Scientist: An isoleucine on the target sits right where the binder's first strand and first helix both reach it. The target is the Anaphase-promoting complex subunit 4 WD40 domain-containing protein from Endozoicomonas sp. 8E, possibly just one domain of it, and its partner is a 63-residue minibinder.

The target sequence is: MVRKNTIHENNVASAALSAEACHLLTGSRDNTAKIYRHMADGSWETITTIPHESWVNATVFSLDGEHALTASRDGTAKIYSLGCDGSWSEKACLSHDGWVQSASFSDDGSYVVTAGGHMVKITELKRSDLLPASPLFQRICTIL

The starting binder is: MTIRIKADDIEAGVLAAKLILKYPRKRLDLTFKVPGRSDRTARVEKTTDEDGRITEAEVTFEN

Folding the sequences together gives this model.
């Protein structure tokens, strides 16, 4: 189990904490991002590894804590979404013609803005196949 | 749906993106304060589809 090493990754370049500290997201020069869950004993457990082909230099959660966004020097940004079972899955992979230098959510959380090379992309978050709010997420955040 | 914004200055492109999302029907002219220099202005040229939705944009500095 990786609980003992949950935060210590080679050359962590970015970290983000979700609302109410339910999840932690790290981006690393080992070409991965990781999503951790805050456990009842106060520790962090890795629940998802987000693969990239180069350094992950930016990571951010949406305000509601249901989406995670990574930006990488491999020219991609990835959107992961929290499912009703508490798992995270890849929703989109956005390509740029150079390093993705920044990534953020819009003020209302409905869009993702990614920037890299000579292009900025505005991508709509479509939630037609997901529940409005994960029941598991609500329970986790209430306990904390 | 994805809106693509071409910009040689990526910071100006990001600002344009945020303003397009906030004010989708407004004409956007950007002004940047540069210490020790005249302000720089940029025009945001939008392309829309037949429903009036923005599909592309280009940020071009005038000076």
């Amino acid at each position: 189990m990786v609980r003992k090493n949950t935060i210590h990754e080679n050359n962590v370049a970015s970290a983000a904490l979700s609302a109410e500290a339910c999840h932690l997201l790290t981006g690393s020069r080992d070409n991965t991002a990781k999503i951790y869950r805050h456990m009842a004993d106060g520790s962090w457990e890795t629940i998802t590894t987000i693969p990239h082909e180069s350094w992950v230099n930016a990571t951010v959660f949406s305000l509601d804590g249901e989406h995670a966004l990574t930006a990488s020097r491999d020219g991609t940004a990835k959107i992961y979404s929290l499912g009703c079972d508490g798992s995270w899955s890849e929703k989109a992979c956005l390509s740029h013609d150079g390093w993705v230098q920044s990534a953020s959510f819009s003020d209302d959380g409905s869009y993702v803005v990614t920037a890299g090379g000579h292009m900025v992309k505005i991508t709509e978050l479509k939630r037609s196949d997901l529940l409005p709010a994960s029941p598991l997420f609500q329970r986790i955040c209430t306990i904390l | 749906m994805t809106i693509r914004i071409k910009a040689d200055d990526i910071e100006a492109g990001v600002l344009a993106a945020k303003l397009i999302l906030k004010y989708p029907r407004k004409r956007l002219d950007l002004t940047f304060k540069v210490p020790g220099r005249s302000d720089r202005t940029a025009r945001v040229e939008k392309t829309t589809d037949e429903d009036g939705r923005i599909t592309e944009a280009e940020v071009t500095f005038e000076n």

Colleague: That isoleucine is the target's Ile122, on a strand that pairs with the binder's first strand through backbone hydrogen bonds. Every structure and outcome here comes from computation rather than measurement.

Scientist: The binder's Ala7 makes a backbone bond to target His118, its Ile10 rests against target Ala115, His118, Met119 and Val120, and its Ala17 meets target Ile122. Ala7Asn/Ile10Lys/Ala17Trp: good idea or bad idea for binding?

Colleague: Bad idea; predicted binding drops sharply. No reliable bound arrangement emerges. A charge in a greasy patch and a bulky ring in alanine's place could each be responsible.

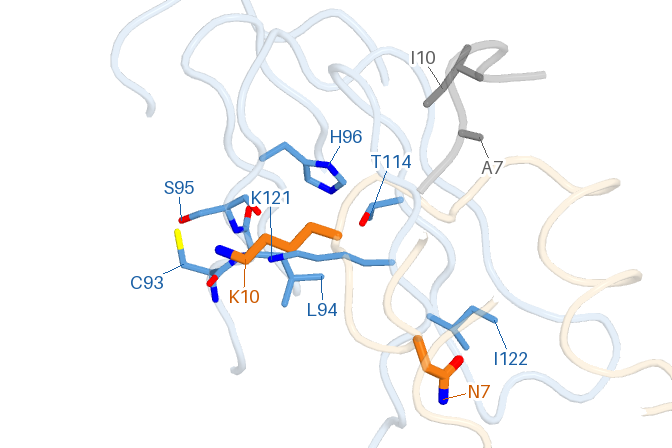
Ile10Lys and Ala7Asn are overlaid on the earlier pose with target Leu94, His96, Lys121 and Ile122, old side chains in gray, new ones in orange and target residues in blue. The close-ups each come from a single predicted structure, whose polar contacts are dashed; only those that persist from model to model count as bonds in the text.

Scientist: What happens when the starting binder carries Ile5Tyr/Ile10Thr/Lys18Tyr? Besides Ile10, that replaces Ile5, which lies against target Val120 and Ile122, and Lys18, which grazes target Ser104.

Colleague: Binding probably deteriorates severely, and the binder cannot be placed with confidence. Losing both isoleucines may disrupt the hydrophobic center of the interface.

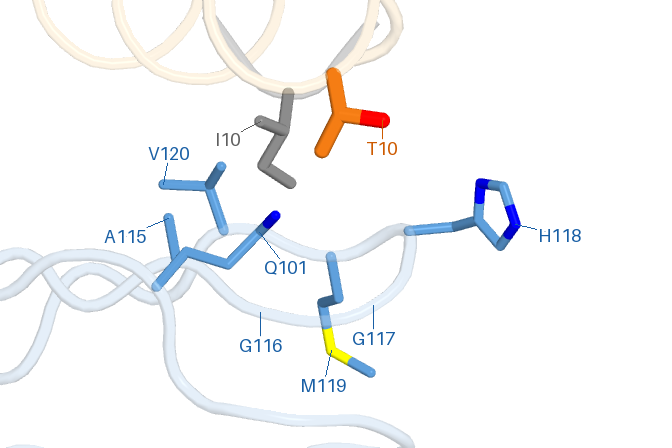
Ile10Thr is overlaid on the earlier pose beside target Ala115, His118, Met119 and Val120.

Scientist: How does Ile3Trp/Lys18Ser look? Binder Ile3 meets target Ile122 with both backbone and side chain, while Lys18 only brushes target Ser104.

Colleague: Poor; modelled binding is far weaker, with no trustworthy pose. Tryptophan may be too large beside the paired strands, though the serine could contribute.

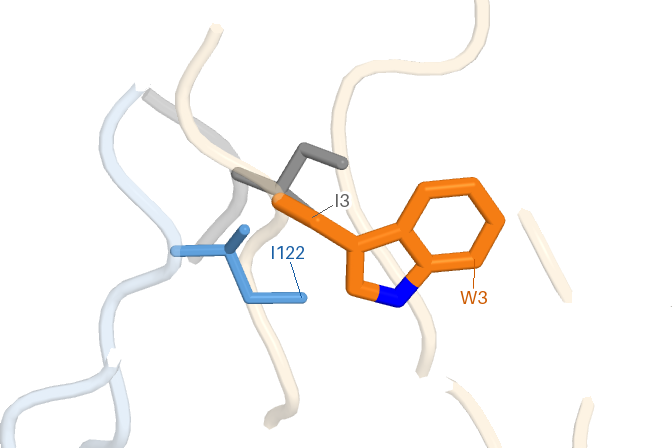
Ile3Trp is laid onto the earlier pose next to target Ile122.

Scientist: I'm thinking about Thr2Trp/Ile3Leu/Ile10Thr. Those binder positions touch the target's Lys121, its Ile122 and its Ala115 patch, respectively. Worth it?

Colleague: Probably not; binding is predicted to fall steeply. The docking is too uncertain to show why, but Thr2 and Ile3 are beta-branched residues that favor strands, and their replacements are not branched that way.

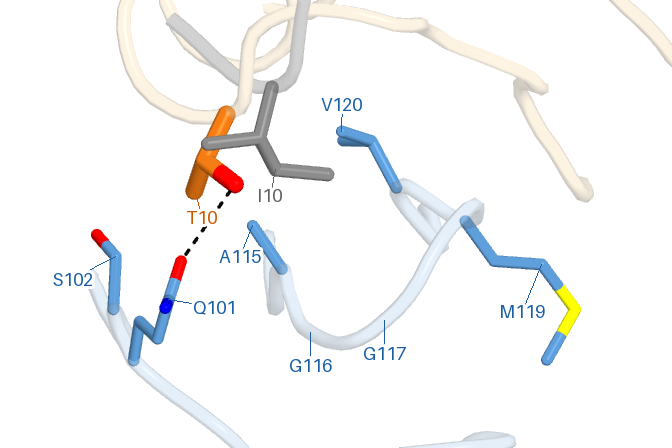
Ile10Thr appears with target Gln101, Ala115, Met119 and Val120.

Scientist: Is Asp8Ala/Ile10Glu a good idea or a bad one? Binder Asp8 just skims target His118, which Ile10 presses against.

Colleague: A bad one, with a large computed loss and no dependable pose. Glutamate would plausibly pay a heavy price for shedding water against the target's Ala115 and Val120.

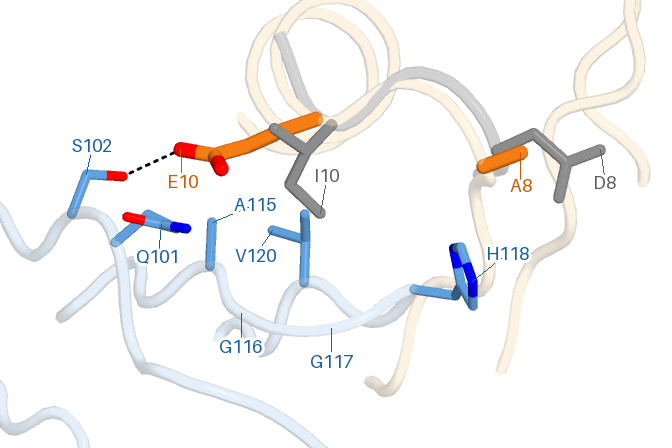
Ile10Glu and Asp8Ala are shown with target Gln101, Ala115, His118 and Val120.

Scientist: What happens with Ile3Val/Ile10Leu/Ala17Phe? Binder Ile3 and Ala17 share target Ile122, and Ile10 covers target Ala115 and Val120.

Colleague: Binding probably deteriorates greatly, leaving no convincing complex. All the replacements are hydrophobic, which suggests that shape and size matter too.

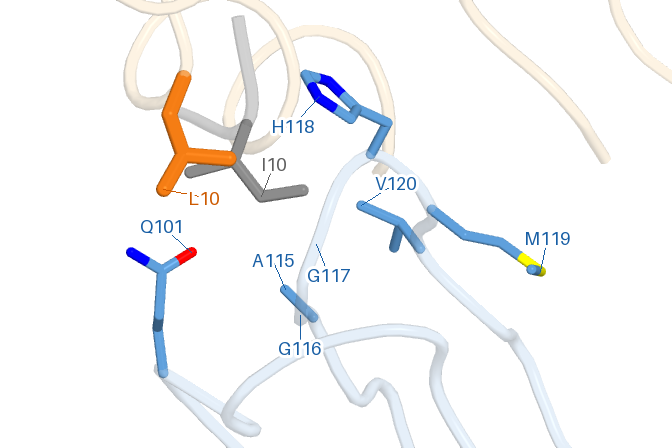
Ile10Leu is superimposed on the earlier pose near target Ala115, His118 and Val120.

Scientist: How does Lys6Gln/Ile10Tyr/Gly13Met look? Around Ile10's patch, binder Lys6 lightly touches target His118, and Gly13 just reaches target Val120.

Colleague: Poor; predicted binding is much worse, and the placement is unresolved. Tyrosine and methionine both add bulk under the helix and might push it off the target.

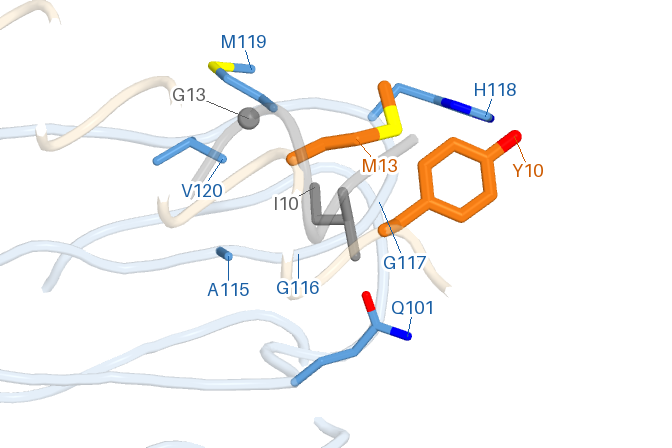
Ile10Tyr and Gly13Met are overlaid on the earlier pose by target Ala115, His118 and Val120.

Scientist: Is Ile5Asp/Ala7Thr/Val14Ala worth it? Binder Ile5 and Ala7 make backbone bonds to target Val120 and His118, and Val14 grazes target Ser102, Ala115 and Val120.

Colleague: Probably not; a large fall is predicted, without a credible pose. Aspartate is a likely culprit, since it forms strands poorly and puts charge beside the target's Val120 and Ile122.

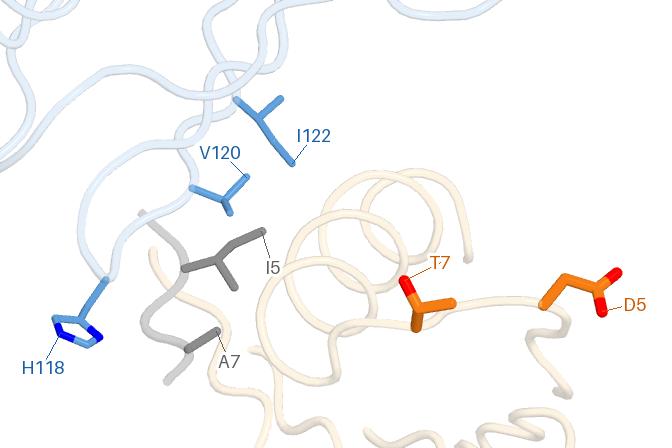
Ile5Asp and Ala7Thr are laid onto the earlier pose with target His118, Val120 and Ile122.

Scientist: Thr2Arg/Ile3Phe/Ala17Glu: good idea or bad? Binder Thr2 leans on target Lys121, and the other two positions on target Ile122.

Colleague: Bad; expected affinity plunges and no clear complex emerges. Arginine near a lysine, a larger ring, or glutamate against an isoleucine could each hurt. The starting binder is still the best design so far.

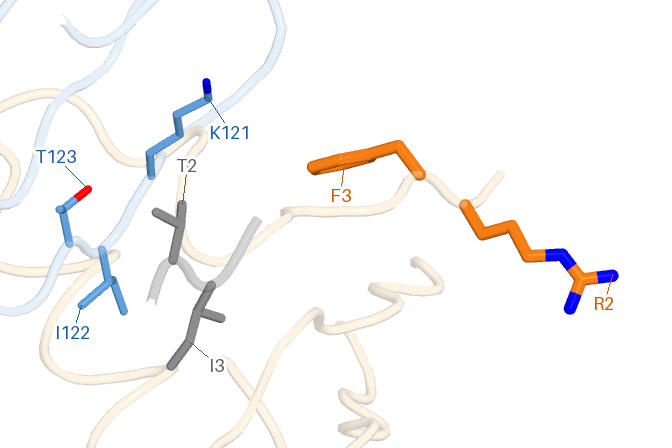
Ile3Phe and Thr2Arg are superimposed on the earlier pose beside target Lys121, Ile122 and Thr123.

Scientist: What happens with Leu21Ile? That leucine, in the binder's first helix, sits against target Tyr111 and Ile122.

Colleague: Binding probably improves, making this the best design so far. Ile21 keeps both contacts and adds target Ser106, while binder Ala17 now reaches target Val113. Moving the branch closer to the backbone seems to seat the helix more snugly on the sheet.

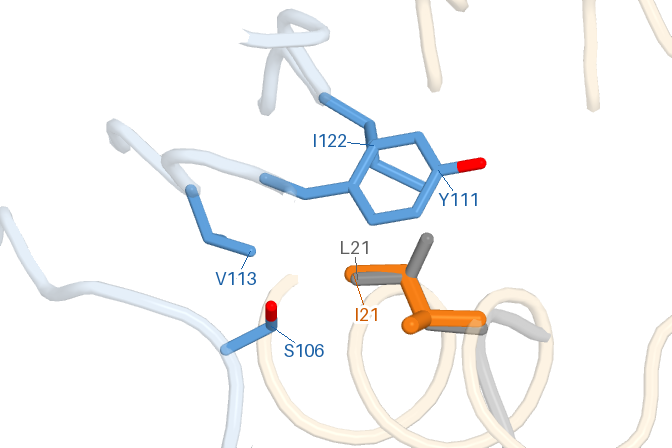
Leu21Ile is shown among target Ser106, Tyr111, Val113 and Ile122.

Scientist: With Ile21 kept, how does Met1Ser/Arg4Thr look? Binder Met1 pairs its backbone with target Glu124, and Arg4 lies on target Met119.

Colleague: Promising: predicted binding improves, and both mutations carry forward. Those contacts persist, and binder Thr2 gains a hydrogen bond to target Thr123. Threonine at position 4 may steady the strand, but its effect cannot be separated from the serine's.

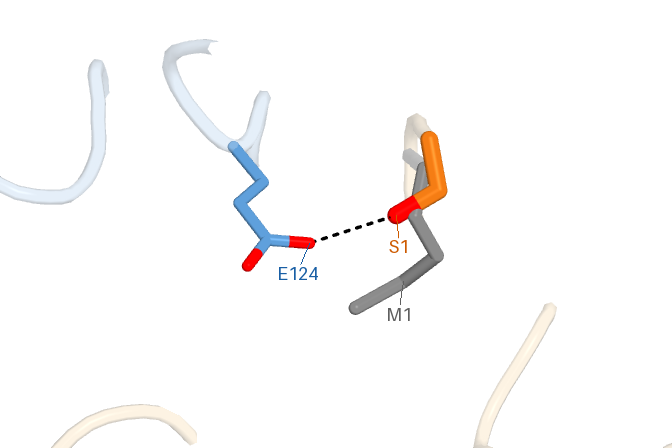
Met1Ser appears beside target Glu124.

Scientist: Is adding Ile3Val/Ile5Pro/Gly13Gln worth it? The binder's two isoleucines pair with target Ile122 and Val120, and its Gly13 skims that same valine.

Colleague: Probably not; binding is predicted to fall far below the best design so far, with no reliable pose. Proline lacks the amide hydrogen used in strand pairing, so it may break that link.

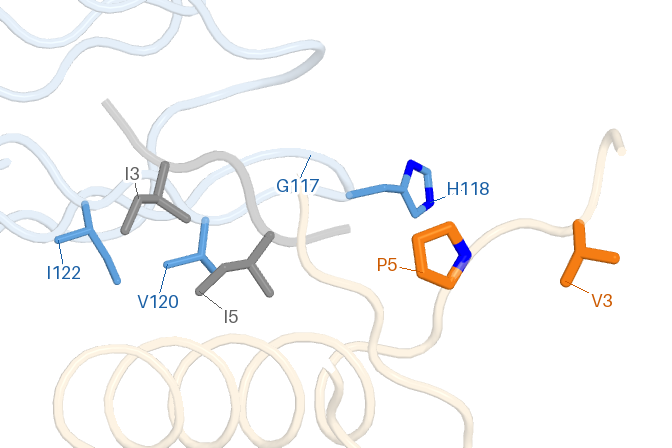
Ile5Pro and Ile3Val are overlaid on the earlier pose near target His118, Val120 and Ile122.

Scientist: Ser1Asn/Val14Met: good idea or bad? Binder Ser1 holds the backbone bond to target Glu124, and Val14 now rests on target Val120.

Colleague: Neither, really. Modelled binding holds steady, and the pair is not kept. Asn1 preserves the backbone bond, while Met14 contacts target Ala115 instead of Val120, apparently an even trade.

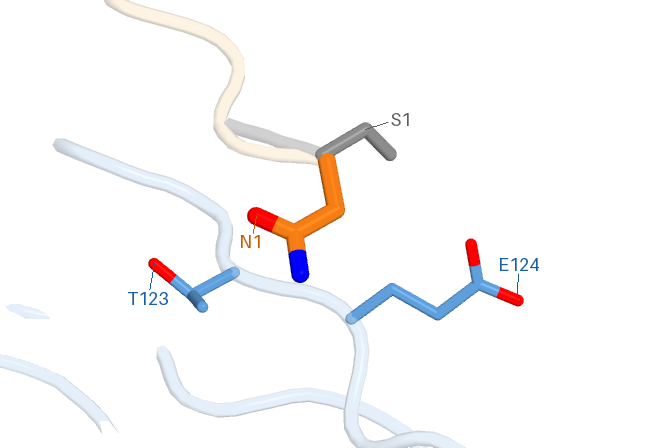
Ser1Asn is shown with target Thr123 and Glu124.

Scientist: What happens with Ile10Ala alone? In the best design so far, Ile10 nestles against target Ala115, Gly116, His118, Met119 and Val120.

Colleague: Binding probably deteriorates, so isoleucine stays. Alanine only grazes target Gln101 and Val120. This mutation isolates position 10, and suggests that it needs enough hydrophobic bulk to fill the space by the target's turn.

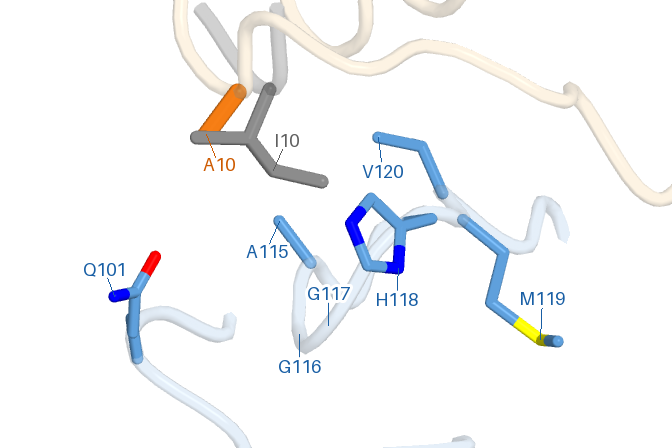
Ile10Ala appears with target Gln101, Ala115, His118 and Val120.

Scientist: How does Ser1Asn/Val14Tyr/Ser38Pro look? Binder Ser1 pairs with target Glu124, Val14 touches target Val120, and Ser38 is in a loop with no lasting target contact.

Colleague: Promising: computed binding improves, and this becomes the best design so far. Tyr14 spreads over target Ser102, Ala103, Val113 and Ala115 and hydrogen-bonds to Ser104. Asn1 keeps the backbone bond, and Pro38 makes no steady contact.

Elsewhere, binder Thr4 gains a hydrogen bond to target Lys121, Lys18 meets target Val113, and Arg53 meets target Glu124. In exchange, binder Ile3 and Ile20 lose their packing against target Ile122, and Ile10 loses target Val120. A ring tipped with a hydroxyl plausibly suits this mix of small nonpolar residues and serines, though no design tests the tyrosine alone.

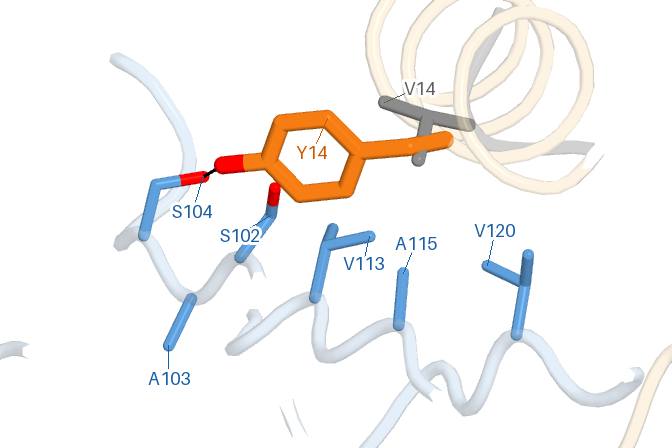
Val14Tyr is shown with target Ser102, Ala103, Ser104, Val113, Ala115 and Val120.

Scientist: I'm thinking about Thr2Tyr/Ile5Met on top of that. Binder Thr2 touches target Lys121 and hydrogen-bonds to Thr123, while Ile5 lies against target Val120 and Ile122. Worth it?

Colleague: Probably not; binding is predicted to fall, so neither is kept. Tyr2 touches both target residues but loses the hydrogen bond. Met5 keeps its backbone bond to target Val120 but loses the side-chain packing, and binder Thr4 loses its bond to target Lys121. The beta-branched originals may fit this strand better.

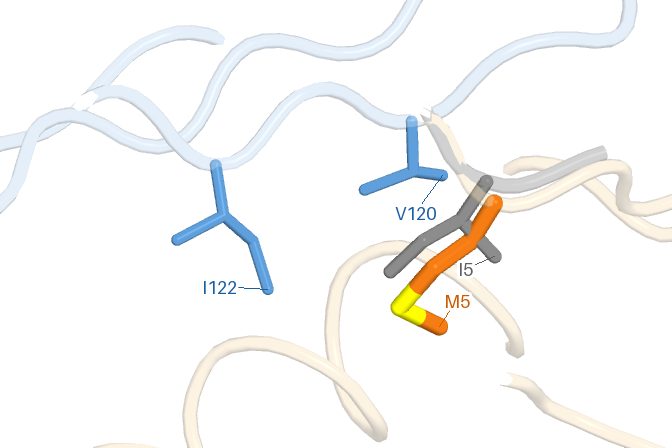
Ile5Met appears beside target Val120 and Ile122.

Scientist: Gly52Tyr: good idea or bad? That binder loop glycine only brushes target Tyr111.

Colleague: Neither; expected binding is about the same, and glycine stays. The new tyrosine also just brushes that residue, so it seems to add little buried surface.

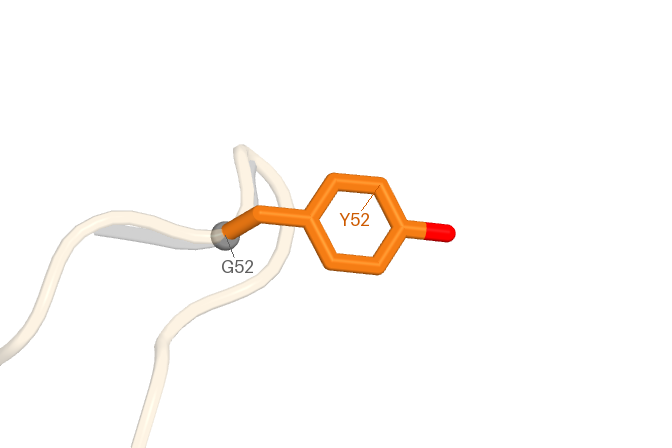
Gly52Tyr is shown with no target residue close enough to draw.

Scientist: Which design comes out best overall?

Colleague: The one carrying Met1Asn/Arg4Thr/Val14Tyr/Leu21Ile/Ser38Pro. It is predicted to bind far better than the start, with a confidently modelled interface.

Its sequence is: NTITIKADDIEAGYLAAKLIIKYPRKRLDLTFKVPGRPDRTARVEKTTDEDGRITEAEVTFEN

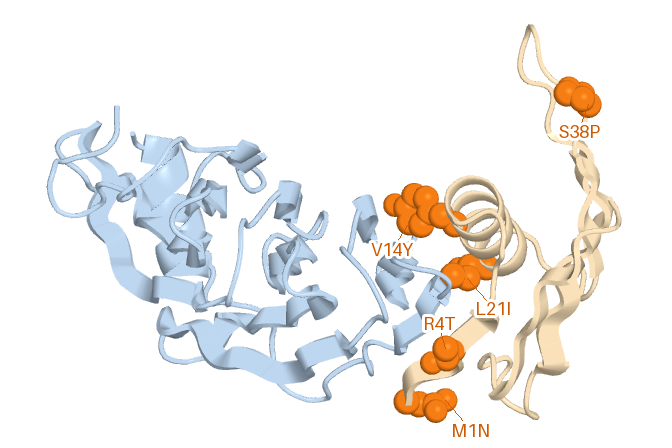
The whole final complex shows the target in pale blue and the binder in pale orange, with side chains that differ from the start as orange spheres.

Scientist: So what does this target want from a binder?

Colleague: The predictions favor backbone pairing from binder positions 1, 3, 5 and 7 to target Glu124, Ile122, Val120 and His118. Position 1 accepts several side chains. Positions 2 to 5 seem to prefer beta-branched ones: threonines at 2 and 4 to hydrogen-bond with target Thr123 and Lys121, and isoleucines at 3 and 5 on the hydrophobic face.

On the binder's helix, they favor Ile10 against the target's turn from Ala115 to Met119, Tyr14 reaching target Ser104, a small Ala17 over target Ile122, and Ile21 against target Tyr111 and Ile122. A binder loop completes the interface, with Arg53 forming a salt bridge to target Glu124 and Ile54 holding target Tyr111.

They disfavor shrinking position 10, and they disfavor designs with charge at 5, 10 or 17, proline in the strand, or large side chains at 2, 3, 13 or 17. Single mutations support the choices at 10 and 21; the rest is inferred from combined mutations and modelled contacts.